The target is a DUF5085 family protein.

Target sequence: MKISFQNIQVEEKIAFQNVISQRKQVHYKKMDGAFQKFISIVVASGYHLKGPYFYSLNNAPIDEIVDIEMFIPIYENCFDTKNLATFNYHTYFEVGPVLKNSVTESFEKNTEQVYAELLATLEINDLEINTPFFHILPRDKAKYTYIYLGYTSNSLFLKDTEGERE

Starting minibinder sequence: DEEEAEEALEELVKIVKKAKKKIKKIEEDGDDDDEKAQEALNELADAFQKFLDTFGSKFEFLLILIALMRALRRR

In silico complex, binder last:
């Protein structure tokens, strides 16, 4: 039986085609500026944003430096990285299965609550974290951020939890 | 410092594990205890809120927890 907080949803996956990404280490207070610069470079390079904008947090920054990866799906099916050495192109991007929740006002504090609830849901259901947290920004309104966490089942992933430990 | 962060992480993990045991016992006792399981989850959410209010809303505590859980995950 699966038990979760009322606002947490299970989705098969998040998936996007033709995604441009950039991974950087930045001071956490400068994350918004870094994301805006990332987007402006993609647009200035002649590409059209399909959206949504999203990012992942890939470390636990004790020194206030976050390892962030920023993502934007584009309408084009190619991306020229010759002059953009730190940029990557993903023909297809997919993470799943995922738990989903959302954050509104008071983003820092409410994000920590959402993280805690997502992690607790995995622990209670004997599921394992499989990805970083992804933050997806709806294009229409900036009032919500969706937070996703990818997970796996040990028994399904390992074929048989009783007999295989590597 | 790092010792205080580790102690706070251990307390948070204890809160989650206590709630897990409570929920597992409710499930063993009967199928019509879904309301009791949701009450235990609501208590857990309140405990998280109280914990975060007490120690301040520090993003690094949750990121430390994520890093620890990733270190325990292998495939």
């Amino acid at each position: 039986m699966k038990i979760s907080f009322q606002n947490i949803q299970v989705e098969e996956k998040i998936a996007f085609q033709n995604v441009i990404s950039q991974r950087k280490q930045v001071h956490y207070k400068k994350m918004d500026g870094a994301f805006q610069k990332f987007i402006s470079i993609v647009v200035a390079s002649g590409y059209h944003l399909k959206g949504p904008y999203f990012y992942s947090l890939n470390n636990a920054p004790i020194d206030e430096i976050v390892d962030i990866e920023m993502f934007i799906p584009i309408y084009e099916n190619c991306f020229d990285t010759k002059n953009l050495a730190t940029f990557n192109y993903h023909t297809y991007f997919e993470v799943g299965p995922v738990l989903k929740n959302s954050v509104t006002e008071s983003f820092e504090k409410n994000t920590e609550q959402v993280y805690a609830e997502l992690l607790a849901t995995l622990e209670i259901n004997d599921l394992e974290i499989n990805t970083p947290f992804f933050h997806i920004l709806p294009r229409d309104k900036a009032k919500y951020t969706y937070i996703y966490l990818g997970y796996t089942s040990n028994s399904l992933f390992l074929k048989d939890t009783e007999g295989e430990r590597e | 410092d790092e010792e205080e962060a580790e102690e706070a992480l251990e307390e948070l993990v204890k809160i989650v594990k206590k709630a897990k045991k409570k929920i597992k016992k409710i499930e063993e006792d009967g199928d019509d205890d879904d309301e009791k399981a949701q009450e235990a989850l609501n208590e857990l959410a309140d405990a998280f809120q109280k914990f975060l209010d007490t120690f301040g809303s520090k993003f690094e505590f949750l990121l430390i927890l994520i890093a620890l859980m990733r270190a325990l995950r292998r495939r």

Every structure and binding effect described here is computed, not measured.

What happens when the binder takes K24→P/L44→S?

Prediction: The modelled interaction gets much weaker than that of the starting design, our initial reference. Binder K24, in helix 1, has a salt bridge to target D126, and L44, in helix 2, rests against target F5. The variant cannot be placed reliably, perhaps because proline disrupts the helix or serine leaves F5 uncovered.

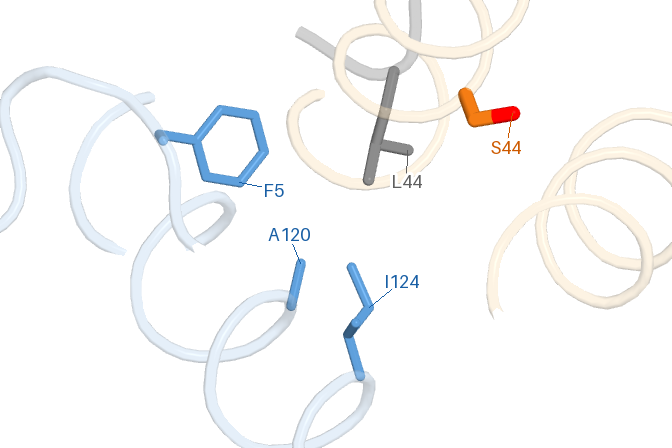
L44→S overlaid on the reference pose near target F5, A120 and I124, with the old side chain gray, the new one orange and target residues blue. In every panel, a dashed line is a polar contact in that particular model; the text goes by what most predictions agree on, which may be fewer bonds.

How does L44→E/F48→L fare?

Prediction: It is expected to be a far weaker binder. In the reference, F48 lies across target A116, E117 and A120, while L44 meets target F5. No dependable binding arrangement emerges; a buried charge and a lost aromatic ring are both plausible causes.

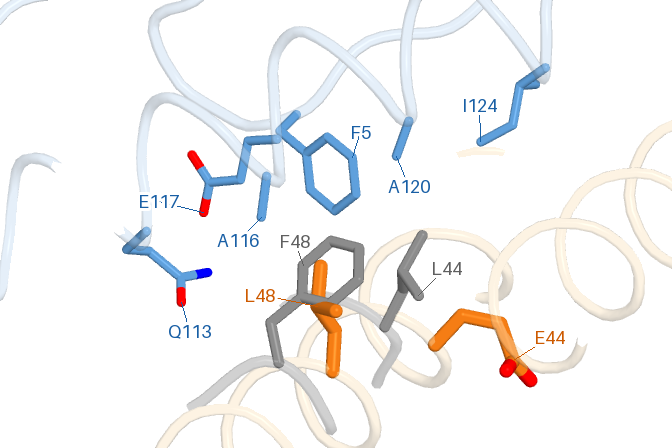
L44→E/F48→L beside target F5, A116, E117 and A120.

What about L41→I/E60→N?

Prediction: The pair is expected to hurt binding. Isoleucine keeps leucine's contacts with target I3, S4 and F5, and N60 grazes target E64. Elsewhere, binder Q49 loses a backbone hydrogen bond with target Q113, but the contacts offer no clear explanation.

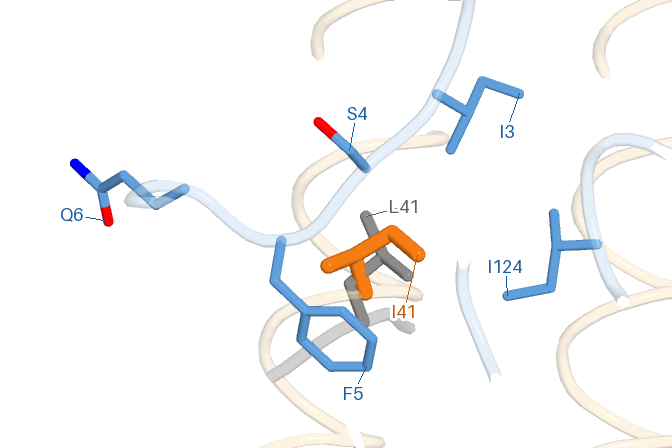
L41→I beside target I3, S4 and F5.

What does L44→E/A45→F/L62→M do?

Prediction: Modelled binding weakens sharply. Binder L44 and A45 originally touch target F5, and L62 meets target Y115. The variant has no reliable fit, possibly because the space around F5 accepts neither charge nor extra bulk.

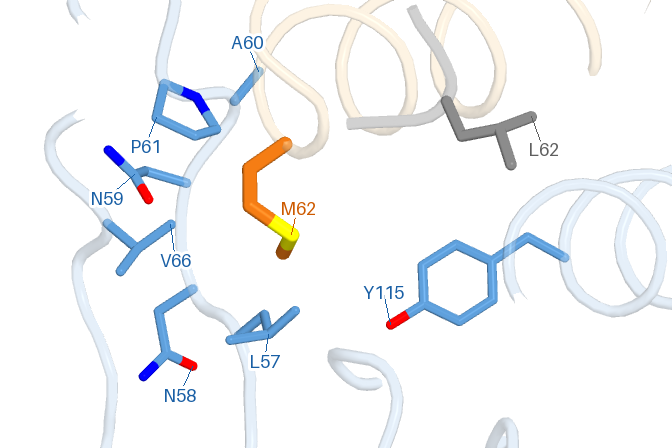
L62→M overlaid on the reference pose near target L57, P61 and Y115.

How does D34→Q/I66→M/R73→K compare?

Prediction: The modelled interaction gets stronger, and this variant becomes the reference. The binder shifts, and M66 in helix 3 reaches target L57 and F133, where isoleucine had no steady partner. Binder K73 only brushes target E128 and I129, and Q34 makes no lasting contact. Methionine's flexible, nonpolar reach is a plausible contributor, though it is not tested alone.

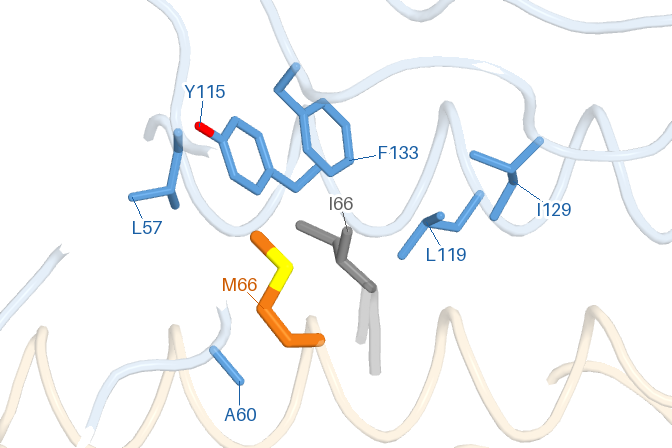
I66→M near target L57, Y115 and F133.

What follows from L41→Q/F59→M?

Prediction: This is predicted to weaken binding greatly. In the reference, L41 covers target I3, S4 and F5, and F59 touches target Y28, P61 and E64. No convincing complex forms, suggesting that a polar amide at 41, the missing ring at 59, or both undermine the packing.

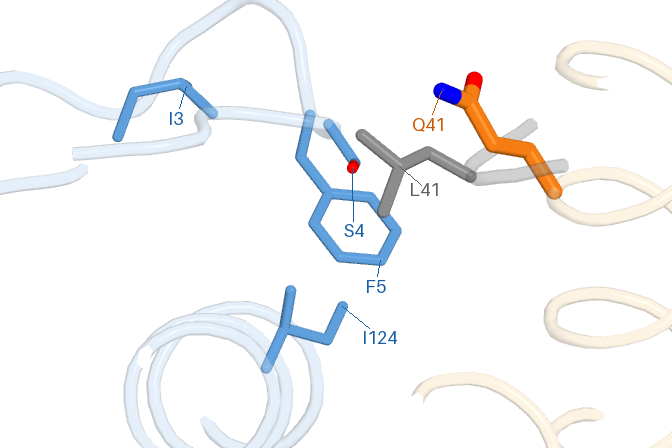
L41→Q near target I3, S4, F5 and I124.

Does V16→I/L63→E/L72→I change anything?

Prediction: The variant is expected to be a weaker binder. Binder V16 sits against target A120 and E123, and L72 against E123, whereas both isoleucines merely skim E123. Binder position 63 trades target P61 for A60. Looser packing and a charge beside a nonpolar residue may both contribute.

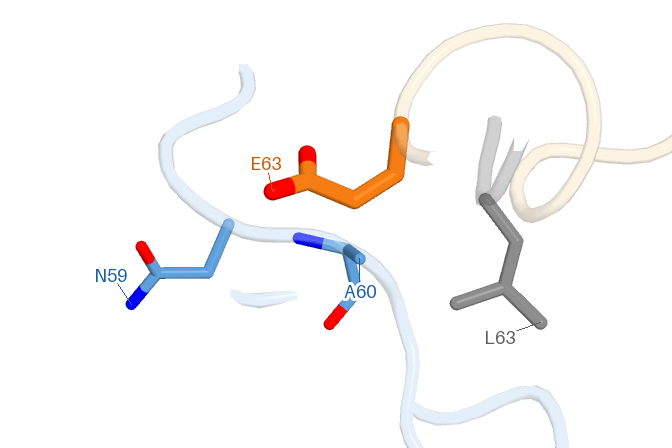
L63→E near target N59 and A60, with the reference overlaid on the new pose.

And F59→I/F61→Y/K73→R?

Prediction: The modelled interaction gets weaker. Binder position 59 loses its contacts with target Y28, P61 and E64, while the ring at 61 stays against target E112. Binder R73 gains a salt bridge to target E128, which apparently does not make up for the lost packing.

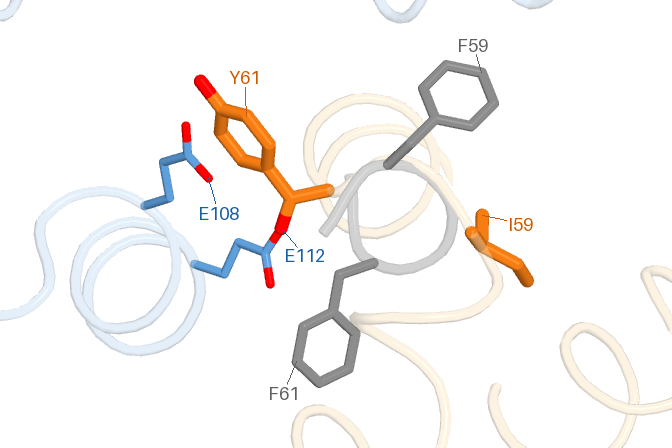
F59→I/F61→Y with target E108 and E112, the reference overlaid on the new pose.

Where does F48→M/L63→A/K73→R lead?

Prediction: It is expected to hurt binding badly. The binder moves, with M48 keeping target A116 and E117 but missing A120. Binder A63 meets target I62 instead of P61, R73 leans on target E128 and I129, and M66 leaves target L57. The broad ring at 48 may help hold the binder in register.

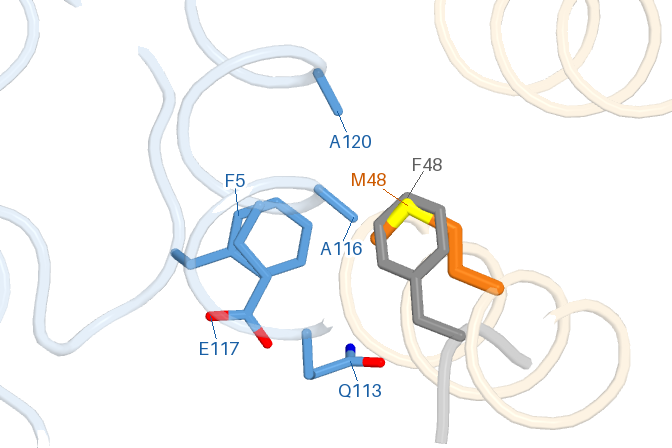
F48→M facing target A116, E117 and A120.

What is the effect of L52→A/M69→Y?

Prediction: The variant is expected to be a much stronger binder and becomes the reference. Binder Y69 keeps methionine's contacts with target L119 and I129, adds T131, P132 and F133, and hydrogen bonds to the T131 backbone. Binder A52 gives up leucine's contacts with target E112 and Q113. Tyrosine seems well suited, offering a ring for the nonpolar surface and a hydroxyl for the backbone, although the mutations' effects cannot be separated.

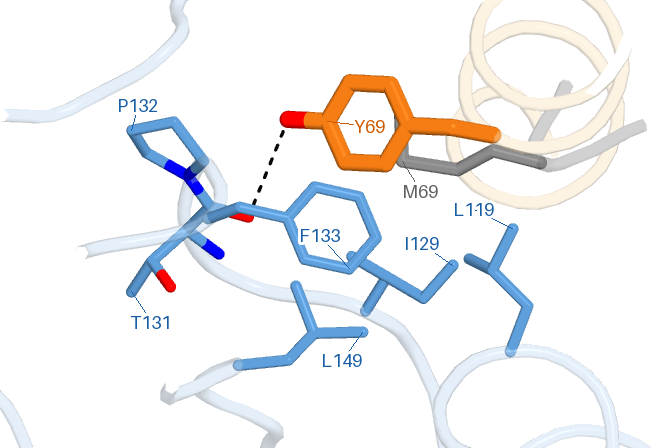
M69→Y among target L119, I129, T131, P132 and F133.

What comes of L65→N/R70→F?

Prediction: The modelled interaction gets far weaker. Binder L65 lies against target E112 and A116, and R70 hydrogen bonds to target N59; neither replacement keeps a steady contact. Each site probably receives the opposite of the chemistry it needs, nonpolar at 65 and polar at 70.

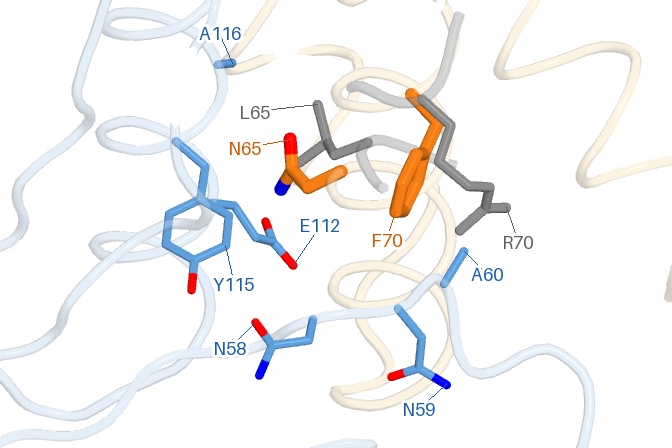
L65→N/R70→F near target N59, E112 and A116.

How about K20→E/F48→P?

Prediction: A large loss of binding is expected. Binder K20 forms salt bridges with target E123 and D126, which glutamate would likely repel. Proline removes the ring covering target A116, E117 and A120, and may kink helix 2. The variant finds no trustworthy placement.

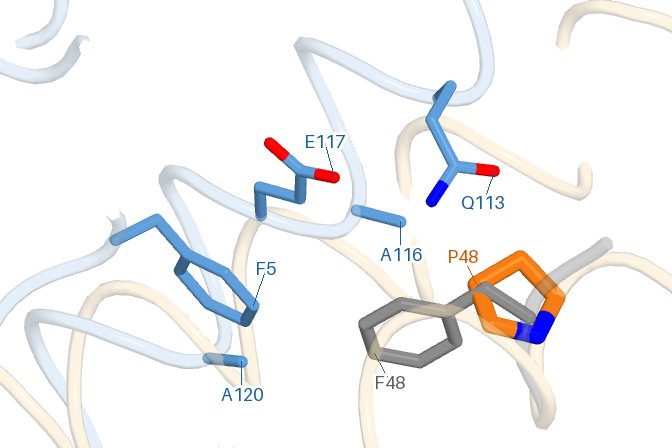
F48→P overlaid on the reference pose near target A116, E117 and A120.

What does K58→L/F61→R bring?

Prediction: It is predicted to weaken binding considerably. Binder position 58 leaves target N110 and E112 for E108. Arginine keeps phenylalanine's contact with E112 and adds a salt bridge, but binder L62 and Y69 lose packing against target L57 and T131, respectively. The new charge pair may come at the cost of seating helix 3 well.

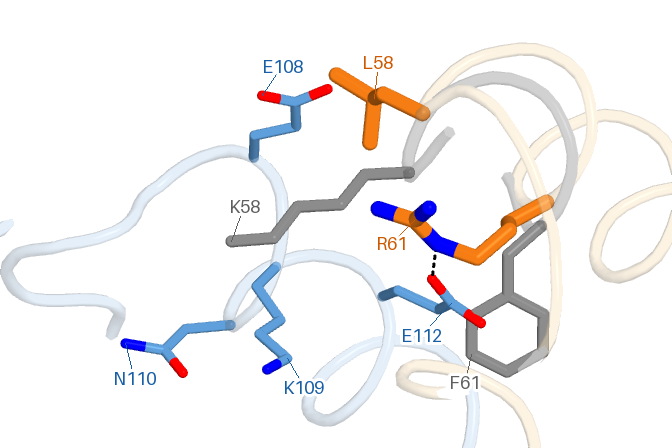
K58→L/F61→R near target E108, N110 and E112.

How does the binder respond to N42→Q/F61→Y?

Prediction: The pair is expected to help binding, and the variant becomes the reference. Binder Y61 rests on target E112 as phenylalanine did, and position 42 still lacks a steady partner. Nearby, binder Q38 gains a hydrogen bond to the backbone of target S4. The mutated residues' own contacts do not explain the gain, and F61→Y also appeared in an earlier, rejected variant.

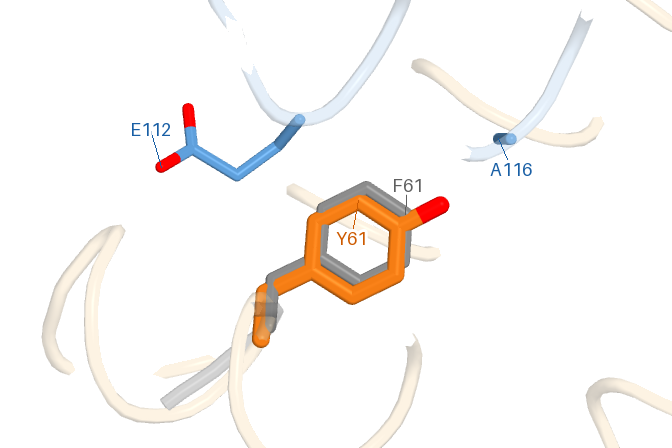
F61→Y beside target E112 and A116.

What happens with L68→I/Y69→Q?

Prediction: This is expected to be a much weaker binder. Binder Q69 retains none of tyrosine's contacts, including the hydrogen bond to target T131. The binder shifts, and position 68 moves from target L119 to A60. Glutamine can form hydrogen bonds too, but presumably cannot replace the ring's packing.

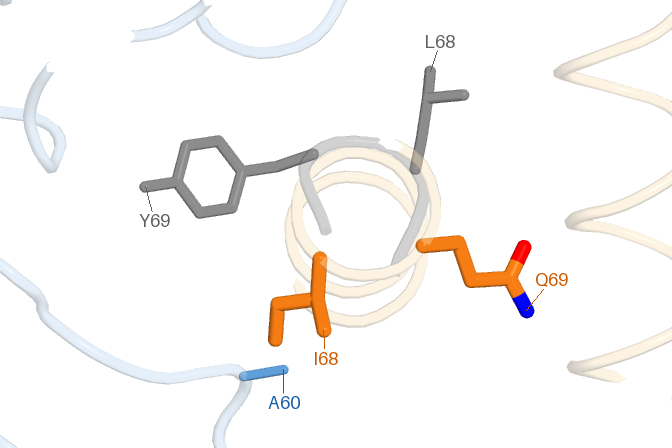
L68→I/Y69→Q with target A60, the reference overlaid on the new pose.

How does F48→K/L62→V/L65→I turn out?

Prediction: Computed binding falls steeply. In the reference, F48 covers target A116, E117 and A120, L62 touches target L57 and Y115, and L65 meets target E112 and A116. The variant's position is uncertain. Lysine may bury a charge, while valine and isoleucine branch near the backbone and generally suit helices less well than leucine.

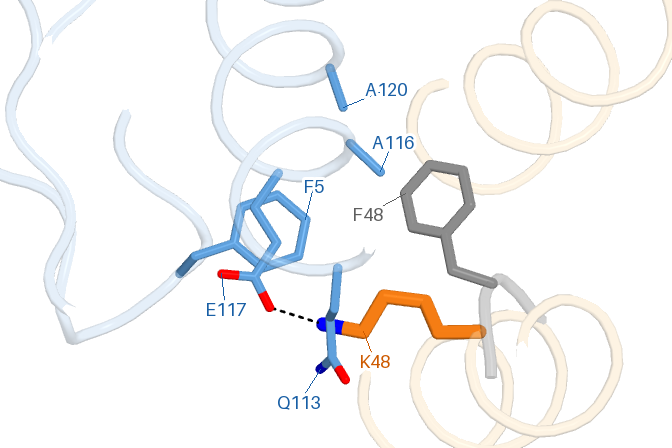
F48→K near target F5, A116, E117 and A120.

What about V16→S/M66→Y?

Prediction: The modelled interaction gets much weaker. Binder S16 hydrogen bonds to target E123 but loses valine's contact with A120. Binder Y66 keeps target F133 while trading L57, A60 and Y115 for I129 and P132. The binder shifts, separating its K24 from target D126 and its L44 from target F5. Tyrosine may be too bulky for methionine's niche.

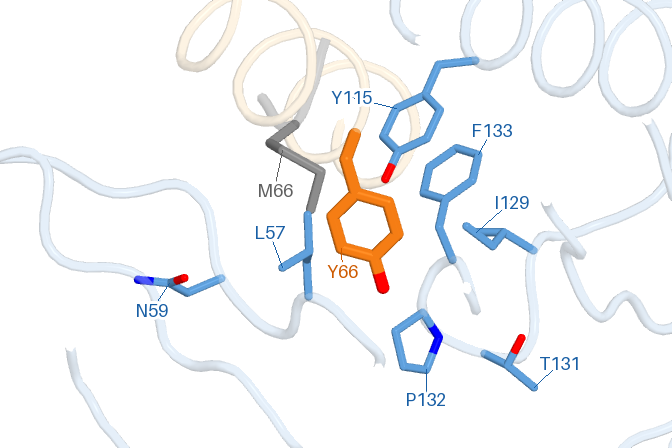
M66→Y near target L57, Y115, I129, P132 and F133.

The best design overall carries D34→Q/N42→Q/L52→A/F61→Y/I66→M/M69→Y/R73→K. Its interface is modelled with confidence, and it is predicted to bind far more strongly than the starting design.

Final sequence: DEEEAEEALEELVKIVKKAKKKIKKIEEDGDDDQEKAQEALQELADAFQKFADTFGSKFEYLLILMALYRALKRR

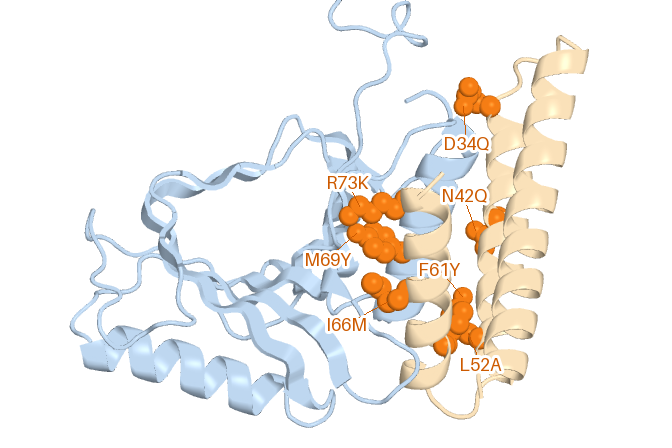
The final complex, with the target pale blue, the binder pale orange and side chains that differ from the start as orange spheres.

What does this target want from a binder? The predictions favor broad nonpolar packing supported by polar contacts, though each preference is inferred from mutations made in combination. On binder helix 3, they favor tyrosine at 69, against target L119, I129 and T131 through F133, and flexible methionine at 66, reaching target L57 and F133. Aromatic rings at 59 and 61, leucines at 62 and 65, lysine at 58 and a hydrogen bond donor at 70 complete that face.

On helix 2, they favor leucines at 41 and 44 around target F5, a small residue at 45, and phenylalanine at 48 over target A116 and A120. On helix 1, they favor valine at 16 and lysines at 20 and 24 facing the target's acidic patch of E123 and D126. They disfavor polar or charged replacements at the nonpolar positions, proline within helices, extra bulk at 45 or 66, and salt bridges gained at the expense of packing.